Student: Which surface of the target, a Pseudomonas phage tail protein, does this 81-residue minibinder cover?

Target: MRIWGADGALQIDENSFTIRVALSTLVTFEAGAAKGSQDFAVPGVGPGNGTAIVIPIGPYSASQTQFETEMLDGVARVYNHTRTYASSFRSSGTMRLIVMRWS

Starting binder: SIKRLNLDFEGLSEEDQLAVGGFVIDGMLLFMNDEEREELLEQVRASERIQEMMKAYRRYRDFFARQALKAGRKMYKAFMQ

Backbone model:
Amino acid sequence: MRIWGADGALQIDENSFTIRVALSTLVTFEAGAAKGSQDFAVPGVGPGNGTAIVIPIGPYSASQTQFETEMLDGVARVYNHTRTYASSFRSSGTMRLIVMRWS
Amino acid sequence: SIKRLNLDFEGLSEEDQLAVGGFVIDGMLLFMNDEEREELLEQVRASERIQEMMKAYRRYRDFFARQALKAGRKMYKAFMQ
């Protein structure tokens, strides 16, 4: 694997695998909000060609790590809680949603 | 054949480009075989920017490990196809 764009000029050919940003936006959940989610439209991006992550803005706390993301057909969904634990805490605050795509 | 990983993060702030780059690299590393891992580590040793990416992400890694594992598996599988 060779990483491109980190140190030099972009070169694109049939052997290149390019990860691009399809969406960069802020996601806010108010303190006290019920467990839920917010949807962000990302036309042309789905589970087969992309993924969604959140990254902190400035200082962060463990409570902000409870945001969870899901990549759906044409939509990135952000949850203010971890879906794998029924008793998970709700998170609040603002993070940056980044949706990446590779085709 | 040998594939190249391009990180095209135009539009992000420099800080976000570094963090997202580190996230991608760290997530994919978990699924690499020894040869793939060694090739990547050679690039890390040769590139200040890749080192900056890894440093920028490191402060978040313990708090975002689940996200990195989930996204890293998906990106690595796509890269290998």
């Amino acid at each position: 694997m060779r990483i491109w764009g980190a140190d030099g000029a972009l070169q694109i050919d049939e052997n290149s695998f390019t990860i691009r940003v399809a969406l960069s936006t802020l996601v806010t959940f108010e303190a006290g909000a019920a467990k839920g989610s917010q949807d962000f439209a990302v036309p042309g991006v789905g589970p087969g060609n992309g993924t969604a992550i959140v990254i902190p803005i400035g200082p962060y706390s463990a409570s902000q790590t409870q945001f969870e993301t899901e990549m759906l057909d044409g939509v990135a969904r952000v949850y203010n809680h971890t879906r794998t634990y029924a008793s998970s805490f709700r998170s609040s605050g603002t993070m940056r949603l980044i949706v990446m795509r590779w085709s | 054949s040998i594939k190249r990983l391009n990180l095209d993060f135009e539009g992000l702030s420099e800080e976000d480009q570094l963090a997202v780059g580190g996230f991608v690299i760290d997530g994919m590393l978990l699924f690499m075989n020894d040869e793939e891992r060694e090739e990547l580590l050679e690039q890390v040793r040769a590139s200040e920017r890749i080192q900056e990416m890894m440093k920028a992400y490191r402060r978040y890694r313990d708090f975002f490990a689940r996200q990195a594992l989930k996204a890293g598996r998906k990106m690595y599988k796509a890269f290998m196809q």

Tutor: It covers a largely hydrophobic face of strands and loops. The binder's strand pairs with the target backbone at F17 and I19, while its helices lie across target I53, I55, I98, M100 and W102. All structures here, and all verdicts on binding, come from computation rather than measurement.

Student: What happens with L7→M and Y60→R in the binder?

Tutor: The pair is predicted to strengthen binding, and this candidate becomes the parent sequence, the basis for further changes and comparisons. In the strand, methionine keeps leucine's contact with target I3. In helix 3, arginine stays against target P56 but leaves target Y60. These contacts don't readily explain the gain.

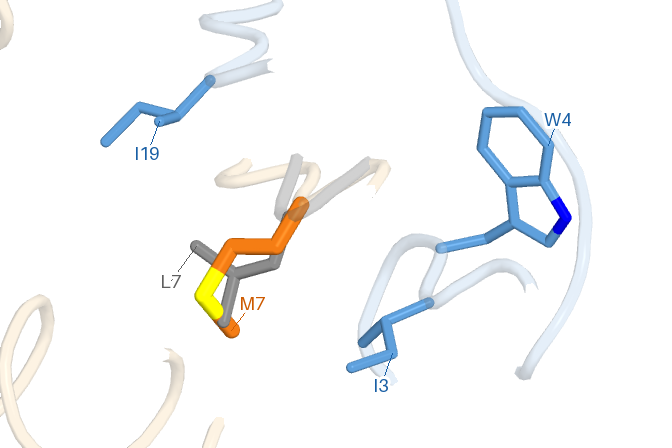
L7→M near target I3, W4 and I19, with the old side chain gray, the new one orange and target residues blue. Only one of the repeated predictions is pictured each time, with dashes for its possible hydrogen bonds; the text follows the consensus of the predictions, so the two can differ.

Student: And F9→N with E10→V, in the loop after the strand?

Tutor: That candidate comes out far behind in the prediction. Phenylalanine rests on target I3, I19 and V21, whereas asparagine only grazes V21, probably leaving a hydrophobic patch poorly covered. Binder position 10 also loses its backbone hydrogen bond to target M1, so either substitution could be responsible.

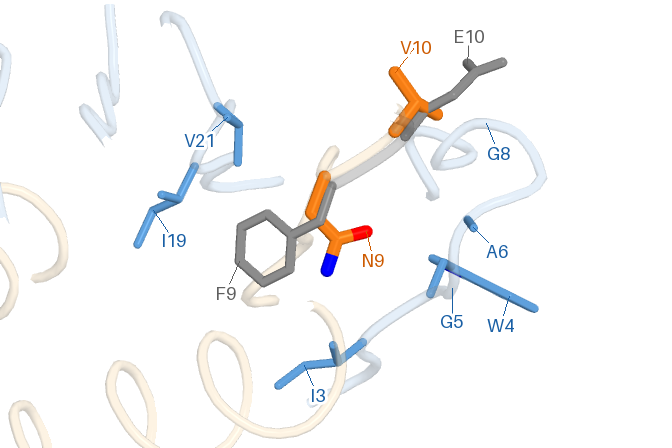
F9→N and E10→V beside target I3, I19 and V21.

Student: How about Q43→V and F63→Y?

Tutor: The predicted effect is negative. Position 43, in helix 2, hardly reaches the target either way. In helix 3, tyrosine keeps target P56, Y60 and M95 but trades I55 for V54 and Q66. Its hydroxyl may suit this mostly nonpolar site poorly.

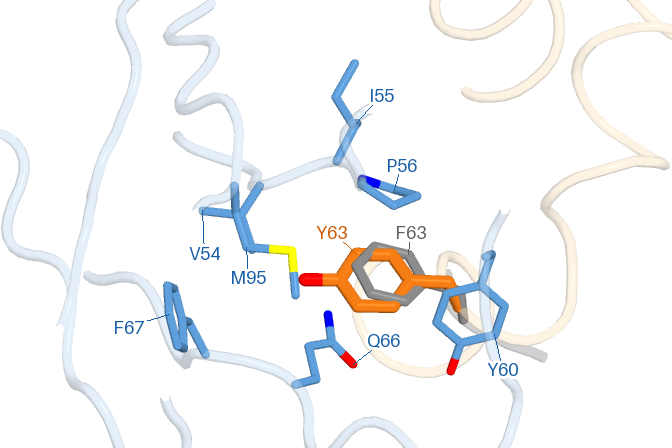
F63→Y among target I55, P56, Y60, Q66 and M95.

Student: What do V24→W and R66→T do?

Tutor: They are predicted to weaken binding. From helix 1, tryptophan reaches target F17 and W102 as well as valine's partners, I19 and M100. However, binder L5 loses target F17 and binder M75 loses target W102, which suggests crowding. Threonine, in helix 3, gives up only a glancing contact.

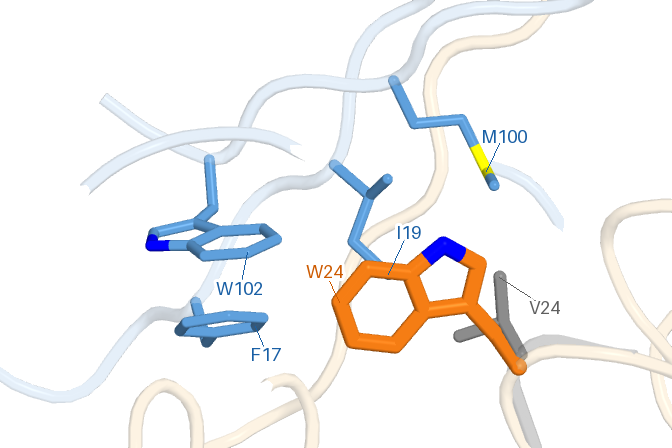
V24→W with target F17, I19, M100 and W102.

Student: Suppose two arginines become lysines, R4→K and R59→K?

Tutor: This candidate comes out ahead in the prediction, and both substitutions enter the parent sequence. Binder K4 keeps the strand's backbone pairing and lies against target I3, Q11 and S16, though arginine's salt bridge to target D7 is gone. Binder K59, in helix 3, just brushes target Y60. Neither can be credited alone.

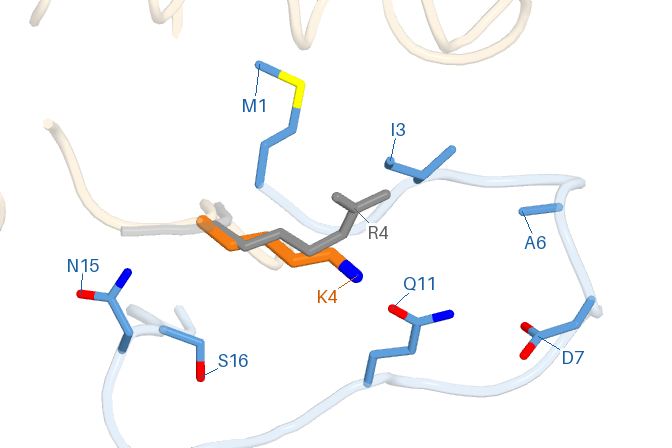
R4→K near target I3, D7, Q11 and S16.

Student: What if M7→L restores the leucine?

Tutor: Predicted binding is about the same, so methionine stays. Leucine settles against target I19, which methionine only skims. Since either seems acceptable, the earlier gain may owe more to Y60→R.

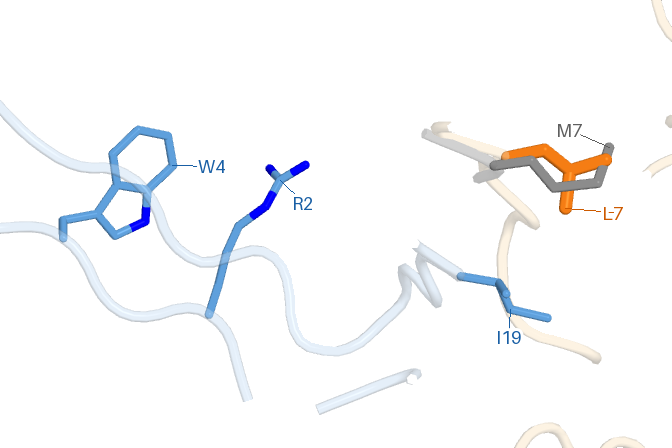
M7→L beside target R2, W4 and I19.

Student: And L40→M with R49→F?

Tutor: Together they are predicted to weaken binding. Methionine gives helix 2 contacts with target M1 and I3, while position 49, in helix 3, shifts from target W4 to G5. Meanwhile binder V20 and V24 lose target I98 and M100 respectively, which may outweigh the additions.

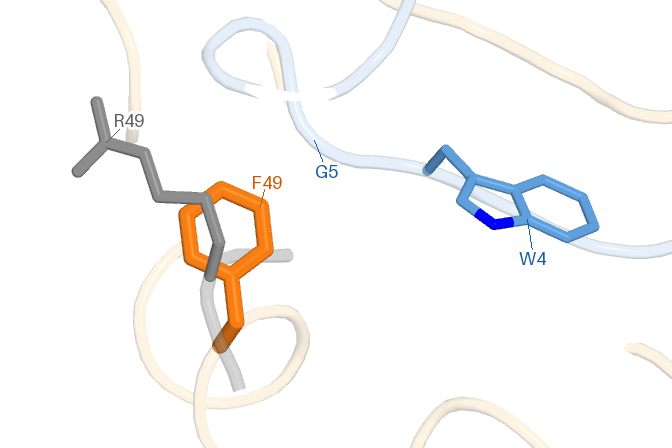
R49→F next to target W4 and G5.

Student: How do L12→Y and Q43→F fare?

Tutor: The predicted effect is strongly negative. The loop's leucine sits against target V21 and I98; tyrosine keeps V21 but meets S24 instead of I98, perhaps because its ring fits the gap poorly. Binder K3 also loses its hold on target N15, S16 and F17. Position 43 makes no lasting contact with either side chain.

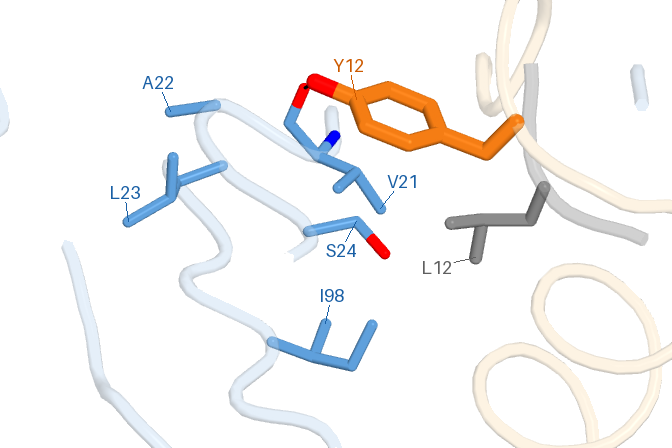
L12→Y near target V21, S24 and I98.

Student: What about F9→Y and V44→Y?

Tutor: They come out far behind in the prediction. At binder position 9, tyrosine keeps target V21 but exchanges I19 for W4; as with asparagine, a polar group may be unwelcome. The other tyrosine adds bulk to helix 2 and newly touches target A6, so the cause remains uncertain.

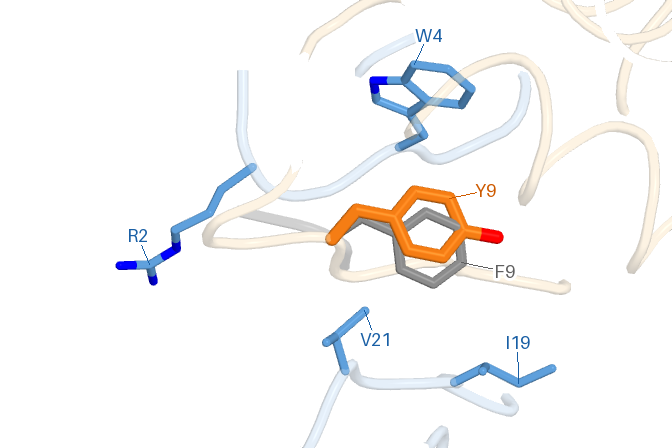
F9→Y with target W4, I19 and V21.

Student: And L5→W with K74→F?

Tutor: This pair is predicted to weaken binding greatly. In helix 3, lysine donates hydrogen bonds to the target backbone at P47 and G50. Phenylalanine cannot, and retains only the contact with target W102. Tryptophan meets target F17 as leucine does, but its strand neighbors lose hydrogen bonds to target N15 and T18.

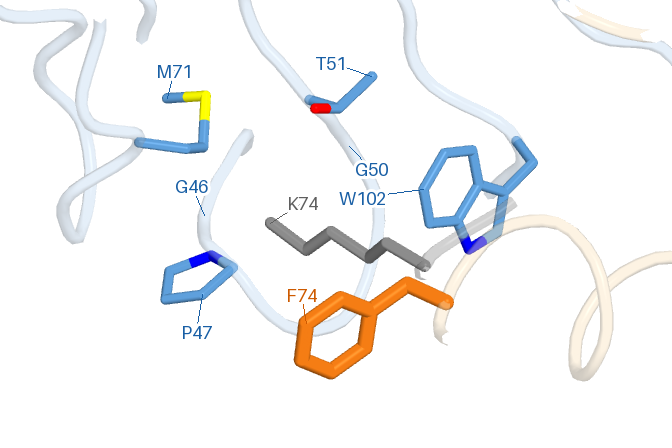
K74→F beside target P47, G50 and W102.

Student: What follows from L5→R and F23→A?

Tutor: The predicted effect is again strongly negative. In the parent sequence, the leucine touches target F17, and the phenylalanine, in helix 1, covers target I53 and M100. The candidate cannot be placed reliably on the target, so lost hydrophobic packing is only a plausible explanation.

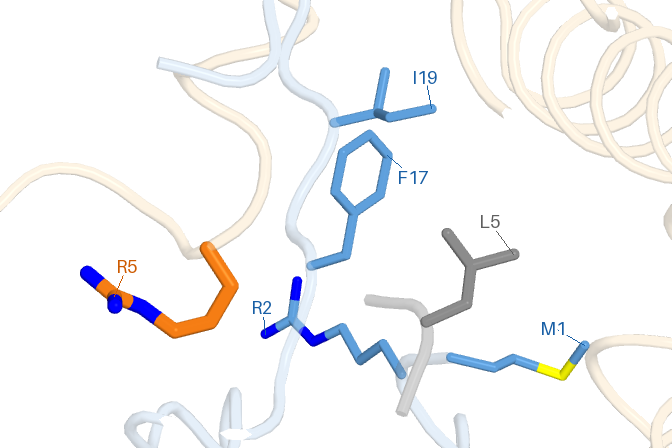
L5→R, overlaid on the parent's pose, near target M1, R2, F17 and I19.

Student: How about D8→Y and M75→E?

Tutor: That candidate falls far behind in the prediction, and its bound position is also uncertain. The substitutions remove the strand's aspartate, which forms a salt bridge with target R2, and put a charge where helix 3 meets target T51 and W102. Either could be costly.

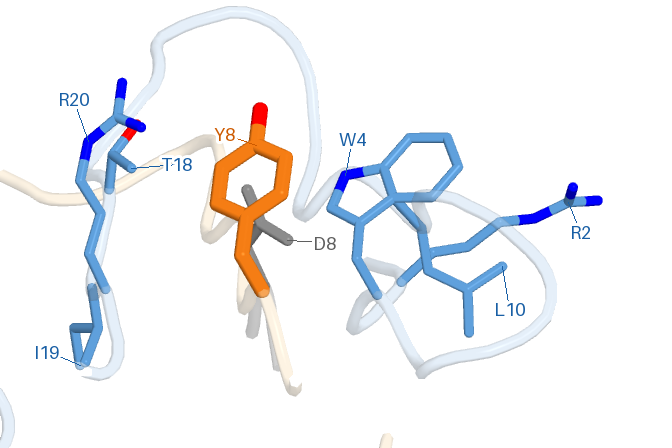
D8→Y near target R2, T18, I19 and R20.

Student: What does A19→L do alone?

Tutor: It is predicted to strengthen binding and joins the parent sequence. Alanine, in helix 1, has no stable contact, whereas leucine reaches target P56, probably burying more nonpolar surface. Elsewhere, binder F9 gains target M100, binder V20 gains target I55, and binder R60 forms a hydrogen bond to the backbone of target G58.

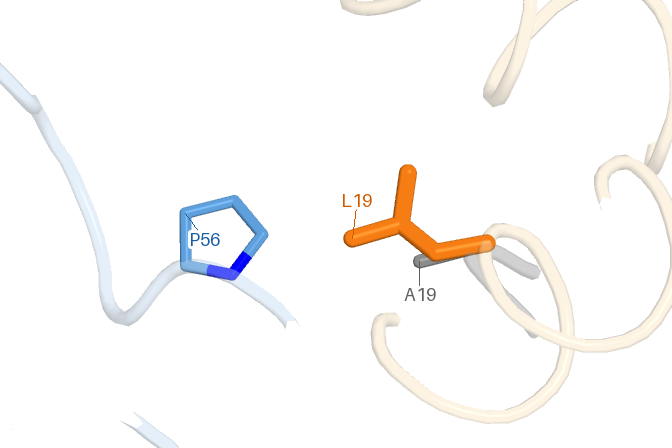
A19→L beside target P56.

Student: And K3→Q with N6→Y?

Tutor: They come out about level in the prediction and are not kept. Glutamine, just before the strand, touches target N15, S16 and F17 as lysine does. Tyrosine preserves the backbone pairing and spreads over more surface, but swaps a hydrogen bond to target T18 for one to D7. Extra contacts need not mean better predicted binding.

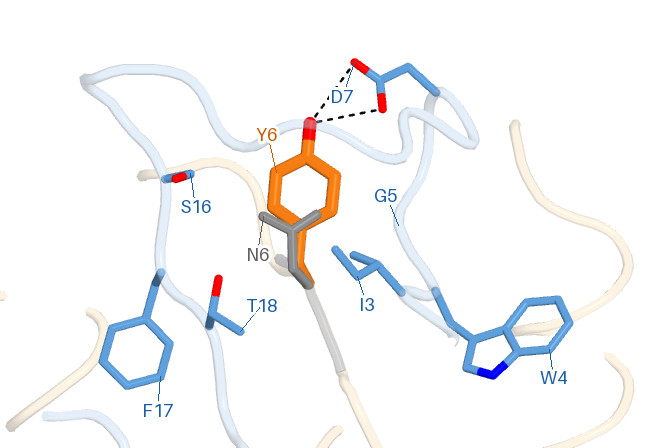
N6→Y among target I3, D7, S16 and T18.

Student: What about L12→M and R60→Q?

Tutor: The predicted effect is neutral, and the parent sequence stands. Methionine keeps target V21 without I98, so a flexible hydrophobic chain seems acceptable. Glutamine only grazes target P56, G58 and Y60, and lacks arginine's hydrogen bond.

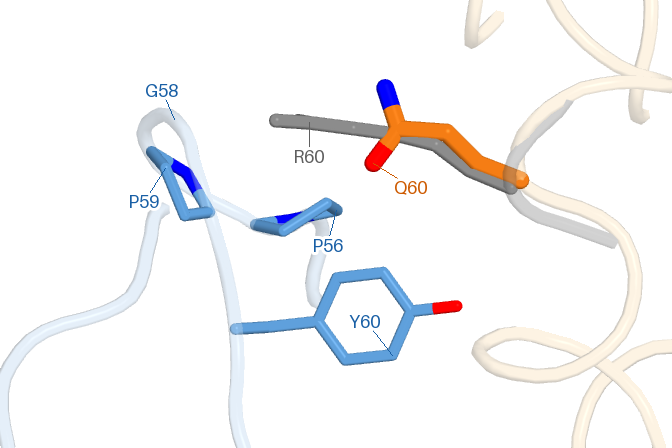
R60→Q near target P56, G58 and Y60.

Student: How do F9→V and D16→Q compare?

Tutor: Predicted binding hardly changes, so neither is adopted. Valine retains only target V21 but, unlike asparagine or tyrosine, has no polar group, which may explain its tolerance. In helix 1, glutamine lies against target I55 and R96 without aspartate's salt bridge to the latter.

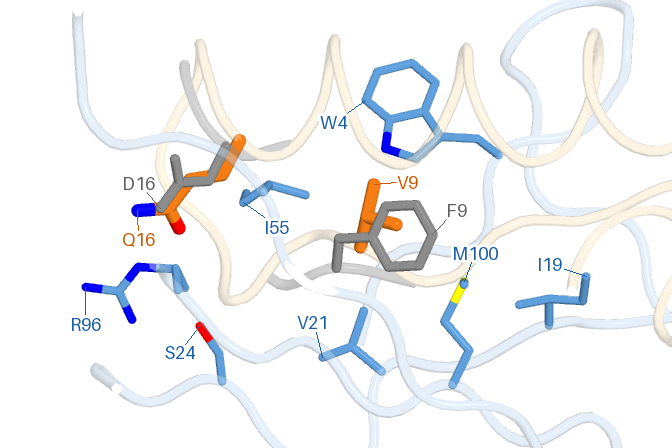
F9→V and D16→Q with target I19, V21, I55 and R96.

Student: And R60→I by itself?

Tutor: It is predicted to leave binding much the same, and arginine remains. Isoleucine touches target P56 and Y60 but makes no hydrogen bond to G58, suggesting that this bond is dispensable.

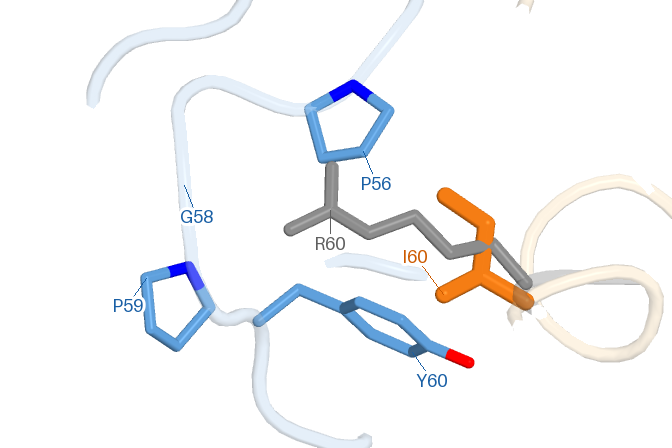
R60→I beside target P56, G58 and Y60.

Student: What does F23→A do without a partner substitution?

Tutor: It is predicted to weaken binding. Alanine cannot reach target I53 and M100, and binder L19 and R60 both slip off target P56. The ring probably helps seat the helices as well as covering its own patch.

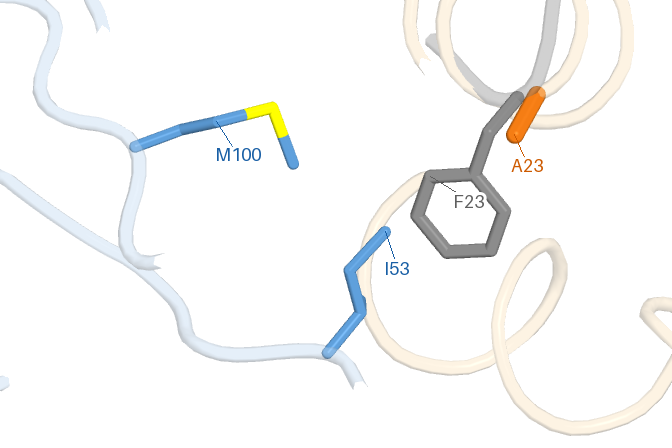
F23→A with target I53 and M100.

Student: And L12→A with A78→I?

Tutor: The candidate comes out behind in the prediction. Alanine gives up leucine's contacts with target V21 and I98. In helix 3, isoleucine touches the same target residues as the alanine it replaces, F17 and W102. A gap at one site or crowding at the other could explain it.

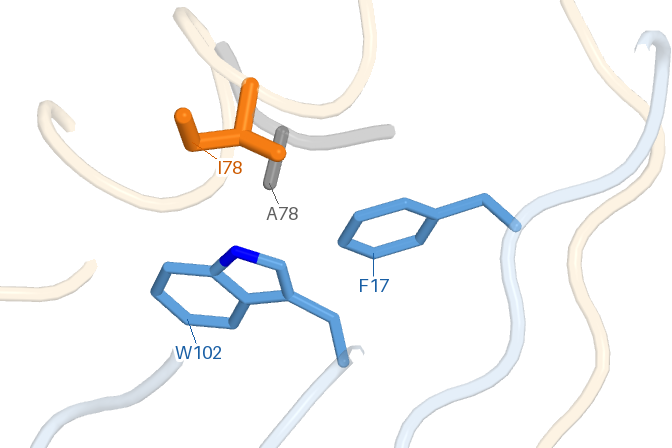
A78→I next to target F17 and W102.

Student: Which sequence is best overall?

Tutor: The one carrying R4→K, L7→M, A19→L, R59→K and Y60→R. It comes out far ahead of the start in the prediction, with a confidently modelled interface.

Its sequence: SIKKLNMDFEGLSEEDQLLVGGFVIDGMLLFMNDEEREELLEQVRASERIQEMMKAYRKRRDFFARQALKAGRKMYKAFMQ

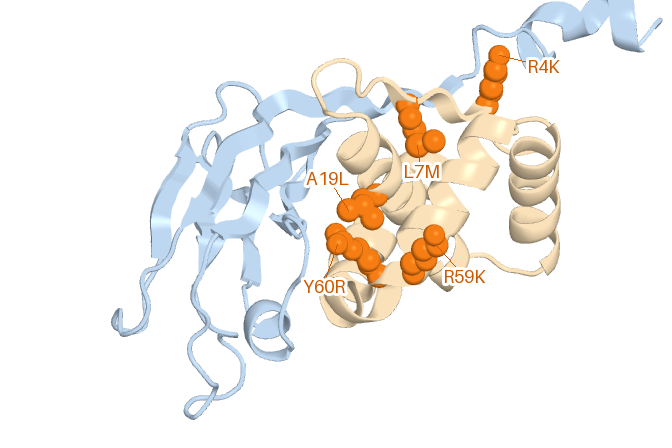
The whole complex, with the target pale blue, the binder pale orange and side chains that differ from the start as orange spheres.

Student: So what does this target want from a binder?

Tutor: The predictions favor a strand paired with target F17 and I19, beside well-fitted hydrophobic side chains. Single substitutions give the clearest support, for binder L19 against target P56 and binder F23 over target I53 and M100. Binder position 7 accepts leucine or methionine, and 60 accepts arginine, isoleucine or apparently glutamine.

Paired substitutions give less certain guidance. In the binder, they favor phenylalanine or valine at 9 and leucine or methionine at 12, both facing target V21, along with phenylalanine at 63, small side chains at 24 and 78, and methionine at 75. They also favor lysines at 4 and 59, and one at 74 to bond with the target backbone. The predictions argue against polar groups at 9, charges at 5 or 75, bulky rings at 5, 12 or 24, and trimming 12 or 23 to alanine.